Nanobody design against CutA

The target is the divalent-cation tolerance protein CutA from Insolitispirillum peregrinum.

Target sequence: MSRQTETDVQILYCTAADQQQALAIGQSLVDARLAACVNILGPMTSIYRWEDKTETSVEVAFIVKTTTECVDLAISLIKNMHSYELPCIVTVPVSGGCGDFLSWIRQSVAR

Starting nanobody, numbered sequentially along the chain: EVQLVESGGGLVQAGGSLRLSCVASGISLKNILLAWYRQPPGNERDWVATILNGLTRLADSVKGRFTVSRDNAKNTLYLQMNSLEPEDTATYYCWDVQNDIWGQGTLVTVSS

The two are predicted to dock like this:
Amino acid sequence: MSRQTETDVQILYCTAADQQQALAIGQSLVDARLAACVNILGPMTSIYRWEDKTETSVEVAFIVKTTTECVDLAISLIKNMHSYELPCIVTVPVSGGCGDFLSWIRQSVAR
Amino acid sequence: EVQLVESGGGLVQAGGSLRLSCVASGISLKNILLAWYRQPPGNERDWVATILNGLTRLADSVKGRFTVSRDNAKNTLYLQMNSLEPEDTATYYCWDVQNDIWGQGTLVTVSS
């Protein structure tokens, strides 16, 4: 299997305050066809500095599989539904993968 | 009670234009993810356009011919349709994606 150097497929790495928020966001993204799927990875421990203190909290990580054309609207929807003032939403370009799976992602989003 | 009501549909000749409206009551459309879908006769609903705040996307089949916009003062979502073609014939629906509320639809018929 040959790998593409770059594709029009994007992964968003995101966090949510809890499972319920991740589910609500994921459902909205898929229903709006702004994502082909959303994987909720479950609870995690976050360690970060906030206002000069090291903080520890439990959050939920989730992954959004989508296309470049959907990213801006997907980010805006996630921000709109998120409880945090500064939510973690970052993009990771997909360099390649299973062609059939990449095609399924493209077919599953609004185009 | 939240309602979306589409209007502006009708019969138009190919090459013509129509402007569809979707008026909301019971909810503000500001900061709501809104979409236009259409259902051609005998077919499934197809995505046409999406808008959230200042961000818009249009289906490839309508790019350059359609535009989507929102007037917050009138609590109304618009779909401007230019250069209409017979394949644009469909019932057009507006959808509040976040609250899962659909309008009743407005029929657009494009004759050749």

Every structure and outcome here is a computed prediction, not a laboratory measurement.

The first mutant was R57W+V97M. The nanobody's R57, in CDR2, formed a salt bridge with target E69, hydrogen-bonded to the backbone of E69 and A110, and lay against C70 and L73. V97, in CDR3, touched target A32. The mutant was predicted to bind far more weakly than the parent sequence and could not be placed reliably. Tryptophan lacks arginine's charge and flexible reach, which may explain the loss, though V97M could have contributed.

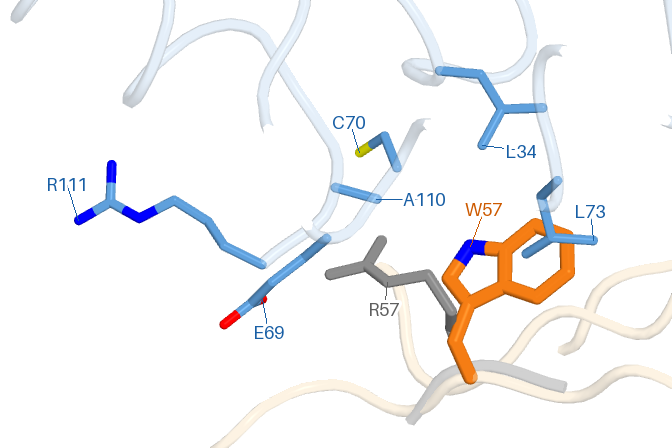
R57W overlaid on the parent pose near target E69, C70 and A110, with the old side chain gray, the new one orange and target residues blue. Only one of the repeated predictions is pictured each time, with dashes for its possible hydrogen bonds; the text follows the consensus of the predictions, so the two can differ.

L33W+L52I changed a CDR1 leucine touching target L77 and a CDR2 leucine touching S76 and L77. The parent sequence was expected to remain much the better binder. No dependable pose emerged; a large ring or a branch close to the backbone may have fitted poorly against this target helix.

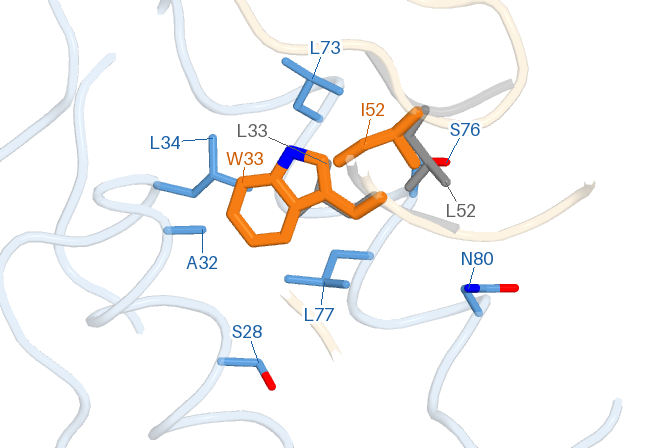
L33W+L52I overlaid on the parent pose near target A32, S76 and L77.

L55W+R57A replaced the arginine along with a CDR2 leucine resting on target D72 and L73. The modelled interaction was weakened, and the binding position became uncertain. Alanine cannot supply arginine's polar contacts, and tryptophan may have been too bulky.

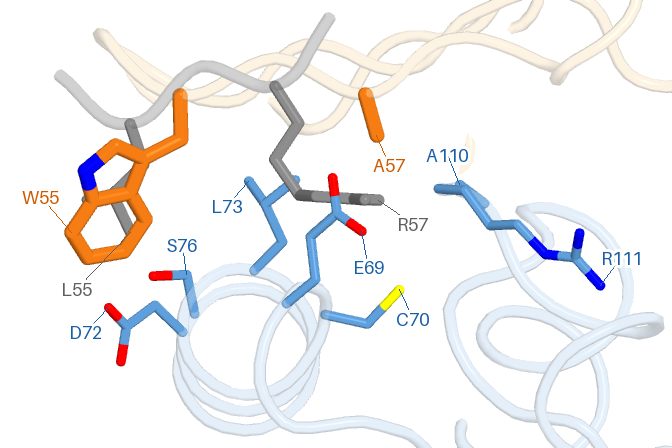
L55W+R57A near target E69, D72 and L73.

T50W+L55H altered CDR2 residues that both touched target L73. Predicted affinity fell. With no reliable pose, crowding by the rings around L73 was only a possible explanation.

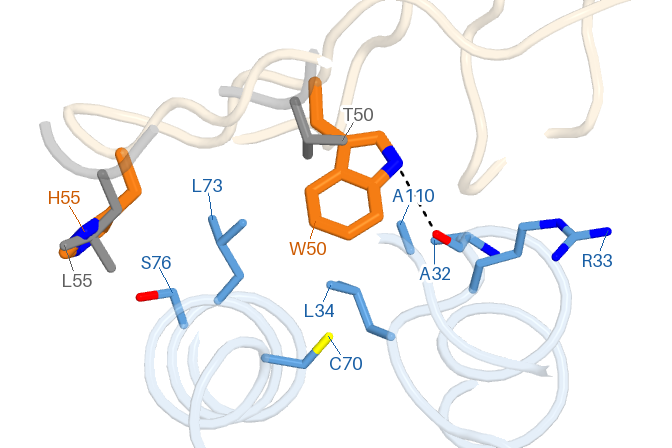
T50W+L55H near target A32, L73 and S76.

L52Y+R57N changed the binder residues facing target S76 and L77 and bridging to E69. By the model's reckoning, this was a far weaker binder, with no settled placement. Asparagine is short and neutral, so it probably could not stand in for arginine, while tyrosine added bulk.

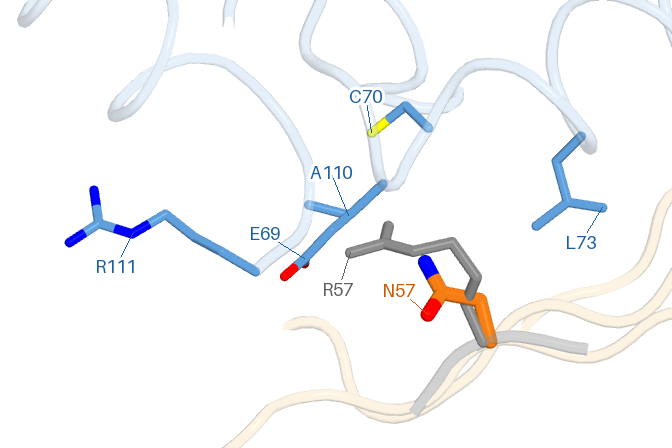
R57N overlaid on the parent pose near target E69, C70 and L73.

I32N+L52M paired a CDR1 position lacking steady target contact with the leucine on target S76 and L77. The mutant was predicted to outperform the parent sequence. M52 kept those contacts and reached N80, while binder L33 gained target L34. Methionine's flexible, unbranched chain plausibly followed the helix better, although N32, still without steady contact, may have helped indirectly. Both changes were carried forward.

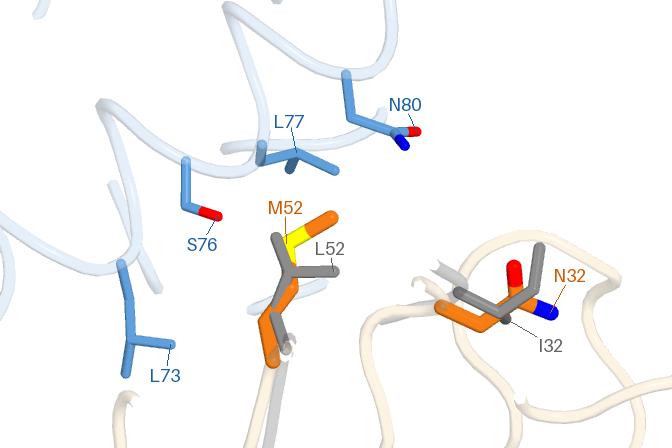
I32N+L52M near target S76, L77 and N80.

M52I+R57L replaced that methionine and the arginine, which still bridged to target E69 and now bonded to the backbone of V109. The computed interaction was greatly weakened, leaving no trustworthy pose. Leucine's side chain cannot form hydrogen bonds, and isoleucine probably lacked methionine's reach.

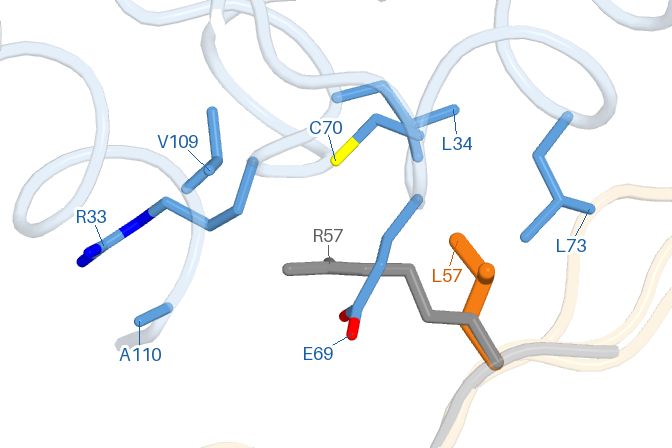
R57L overlaid on the parent pose near target E69, C70 and V109.

T56S+Q98R changed a CDR2 threonine that grazed target L73 and a CDR3 glutamine that touched L77 and hydrogen-bonded to N80. Predicted affinity dropped sharply. The complex was poorly defined, but the longer, charged arginine may have been unable to reproduce the bond to N80.

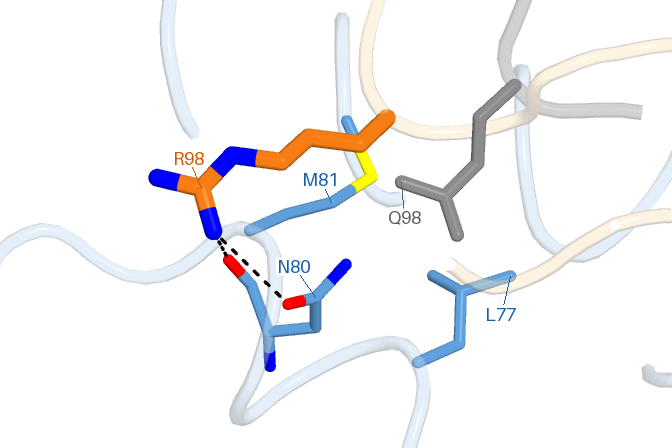
Q98R near target L77, N80 and M81.

T50A+R57T shortened the binder's threonine on target L73 and its arginine beside E69. The model rated this a far weaker binder and could not settle on a pose. The smaller side chains probably left gaps and gave up polar contacts.

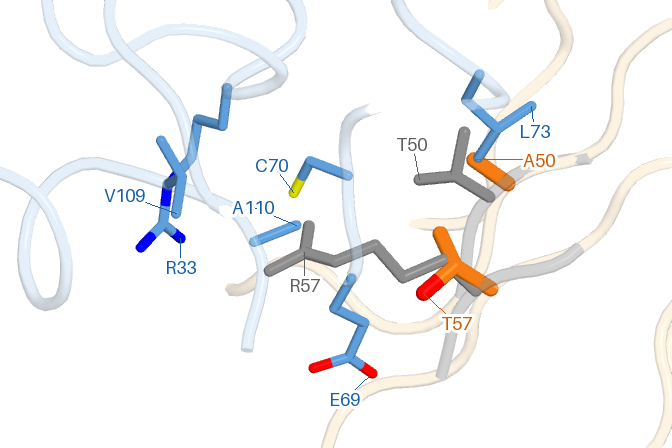
T50A+R57T near target E69, L73 and V109.

N31K+N53K changed asparagines in CDR1 and CDR2 that only brushed target N80 and S76, respectively. The parent sequence was predicted to bind far better. The mutant had no reliable placement, and such light original contacts did not explain the loss.

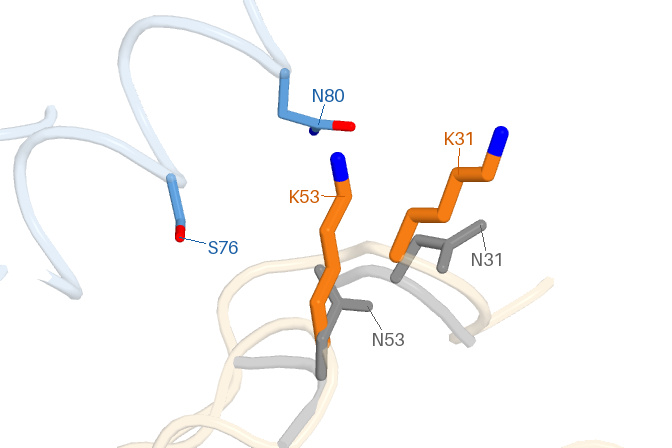
N31K+N53K near target S76 and N80.

L33F+L55R replaced the leucines touching target L34 and L77, and D72 and L73. The modelled interaction was much weaker, and the pose was uncertain. Arginine might in principle pair with D72, but any such benefit was apparently outweighed by poor fit at one or both positions.

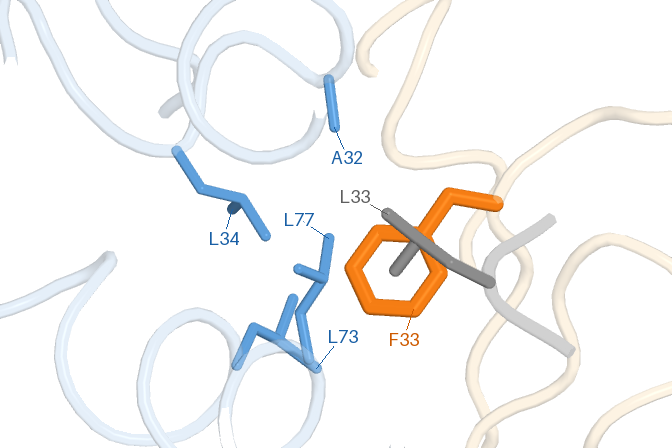
L33F near target A32, L34 and L77.

T50Q+A59E changed the threonine on target L73 and a CDR2 alanine with no steady target contact. Predicted affinity rose. Q50 hydrogen-bonded to the backbone of target A32, while E59 made no steady contact. Binder R57 gained a bond to the backbone of R33 but lost its E69 salt bridge and L73 contact, and binder L33 lost target L34. The new backbone bonds may have outweighed these losses, suggesting that this salt bridge was dispensable. The mutant became the parent sequence.

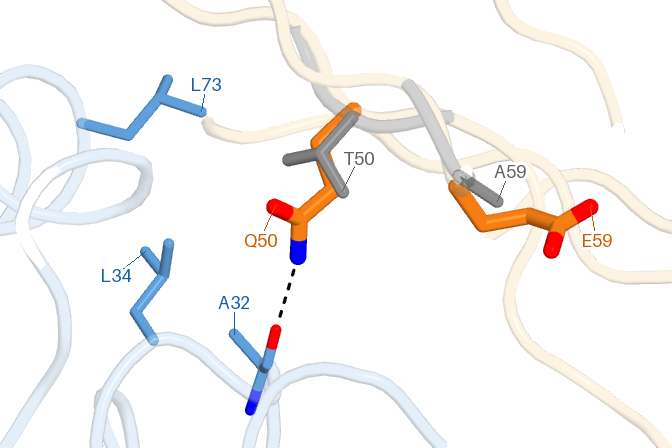
T50Q+A59E near target A32, L34 and L73.

Q50T+M52L restored the starting residues in place of the glutamine bonded to target A32 and the methionine on S76, L77 and N80. By the model's reckoning, it was a far weaker binder, with no dependable pose. Since N32 and E59 remained, this suggested that Q50, M52 or both mattered to the earlier gains.

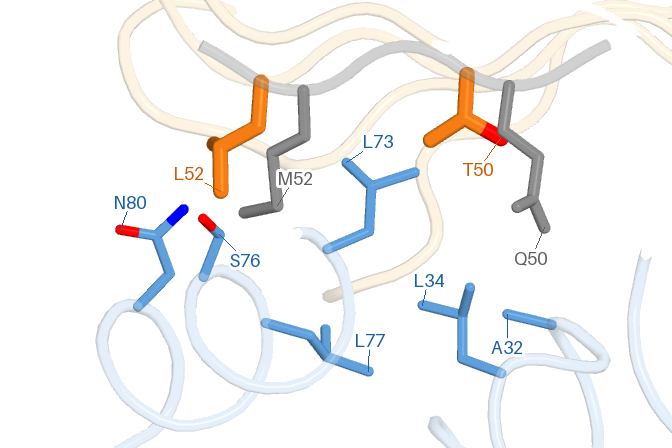
Q50T+M52L near target A32, L77 and N80.

L33I+M52A changed binder residues that both touched target L77. The parent sequence was expected to stay well ahead as a binder. The mutant could not be positioned reliably; alanine probably left the helix surface uncovered, and isoleucine's different branching may have added to the problem.

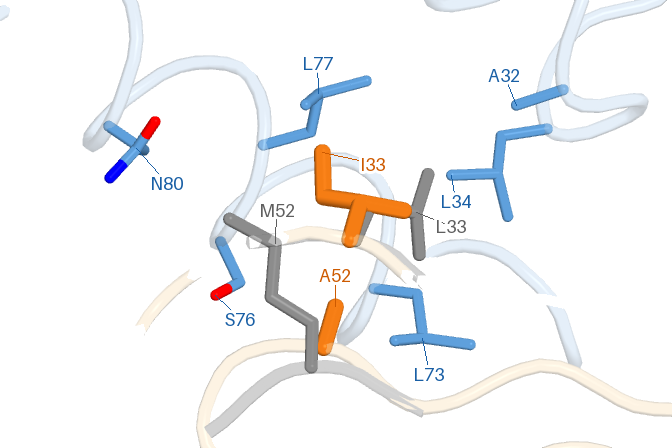
L33I+M52A overlaid on the parent pose near target S76, L77 and N80.

N53S+T56G changed the asparagine now hydrogen-bonded to target S76 and the threonine grazing L73. The computed interaction was greatly weakened, and no clear pose remained. Glycine may have loosened CDR2, but the contacts alone did not establish a cause.

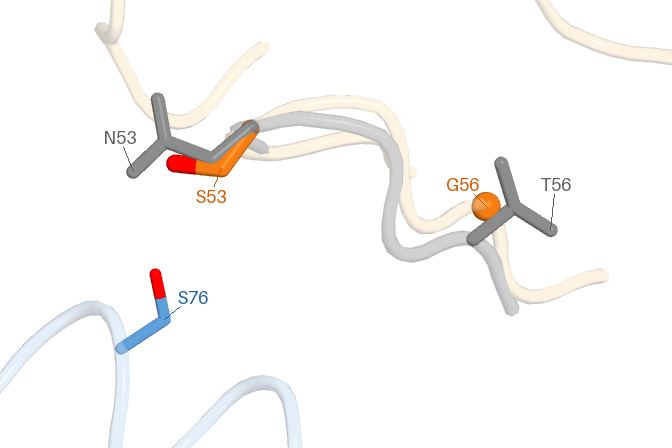
N53S+T56G overlaid on the parent pose near target S76.

I51V+L55I altered a CDR2 isoleucine skimming target L73 and the leucine on D72 and L73. Predicted affinity fell steeply, and the placement was uncertain. Both changes conserved hydrophobicity, so side-chain shape may have mattered here.

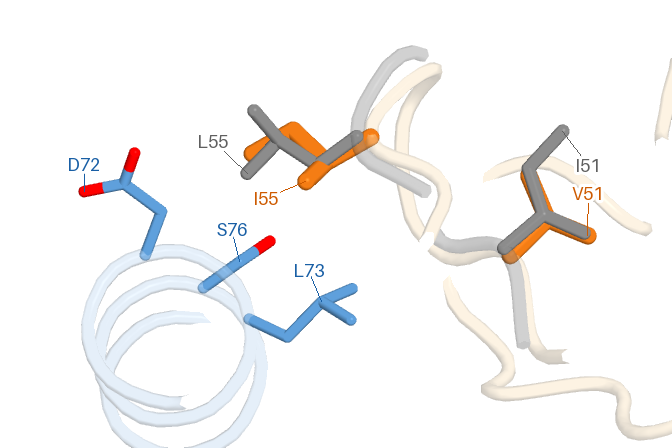
I51V+L55I overlaid on the parent pose near target D72, L73 and S76.

N53D+V97L changed the asparagine bonded to target S76 and a valine that by now only brushed A32. The model rated the mutant a stronger binder than the parent sequence. L97 lay against target S28, A32 and L77, while D53 merely grazed S76. Binder L33 shifted from L77 to A32, and Q98 lost its L77 contact. The larger leucine plausibly filled space between the target helices, though its effect was not separated from that of N53D. Both changes were kept.

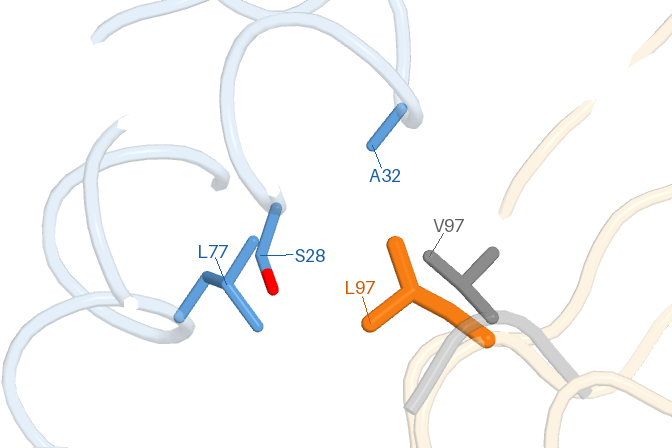
V97L near target S28, A32 and L77.

The best design was therefore I32N+T50Q+L52M+N53D+A59E+V97L, predicted to bind far better than the start, with a confidently modelled interface.

Final sequence: EVQLVESGGGLVQAGGSLRLSCVASGISLKNNLLAWYRQPPGNERDWVAQIMDGLTRLEDSVKGRFTVSRDNAKNTLYLQMNSLEPEDTATYYCWDLQNDIWGQGTLVTVSS

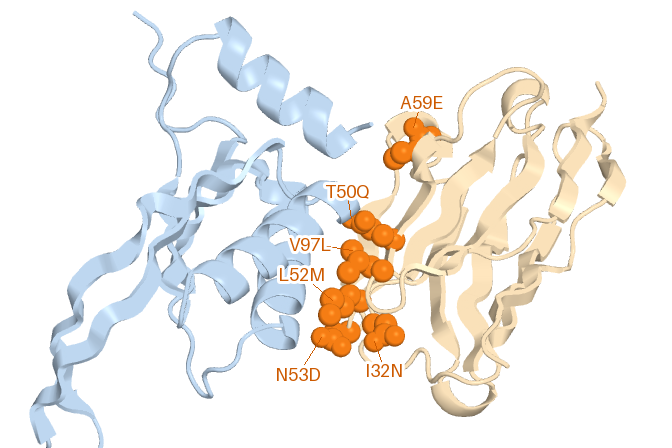
The final complex, with the target pale blue, the binder pale orange and changed side chains as orange spheres.

The predictions favor a binder that covers the target's helical surface with fitted, nonpolar side chains: M52 along S76, L77 and N80, L97 across S28, A32 and L77, L33 on A32, and L55 on D72 and L73. Binder W95 on D31 and A32 and W47 on A110 added coverage but were never varied. Polar positions appear to need reach and hydrogen-bonding groups: Q50 for the backbone of target A32, R57 for the backbone of R33 and V109, and Q98 for N80, which the backbone of binder N31 also engaged. Target E69 ended up paired with framework K63 but close to the like-charged D60, an untested place for improvement.

The predictions argue against replacing R57, L33 or L55, adding aromatic rings to CDR2, or introducing positive charges near target S76 and N80. Because every mutant carried paired changes, these are cautions about combinations, not proven effects of single residues.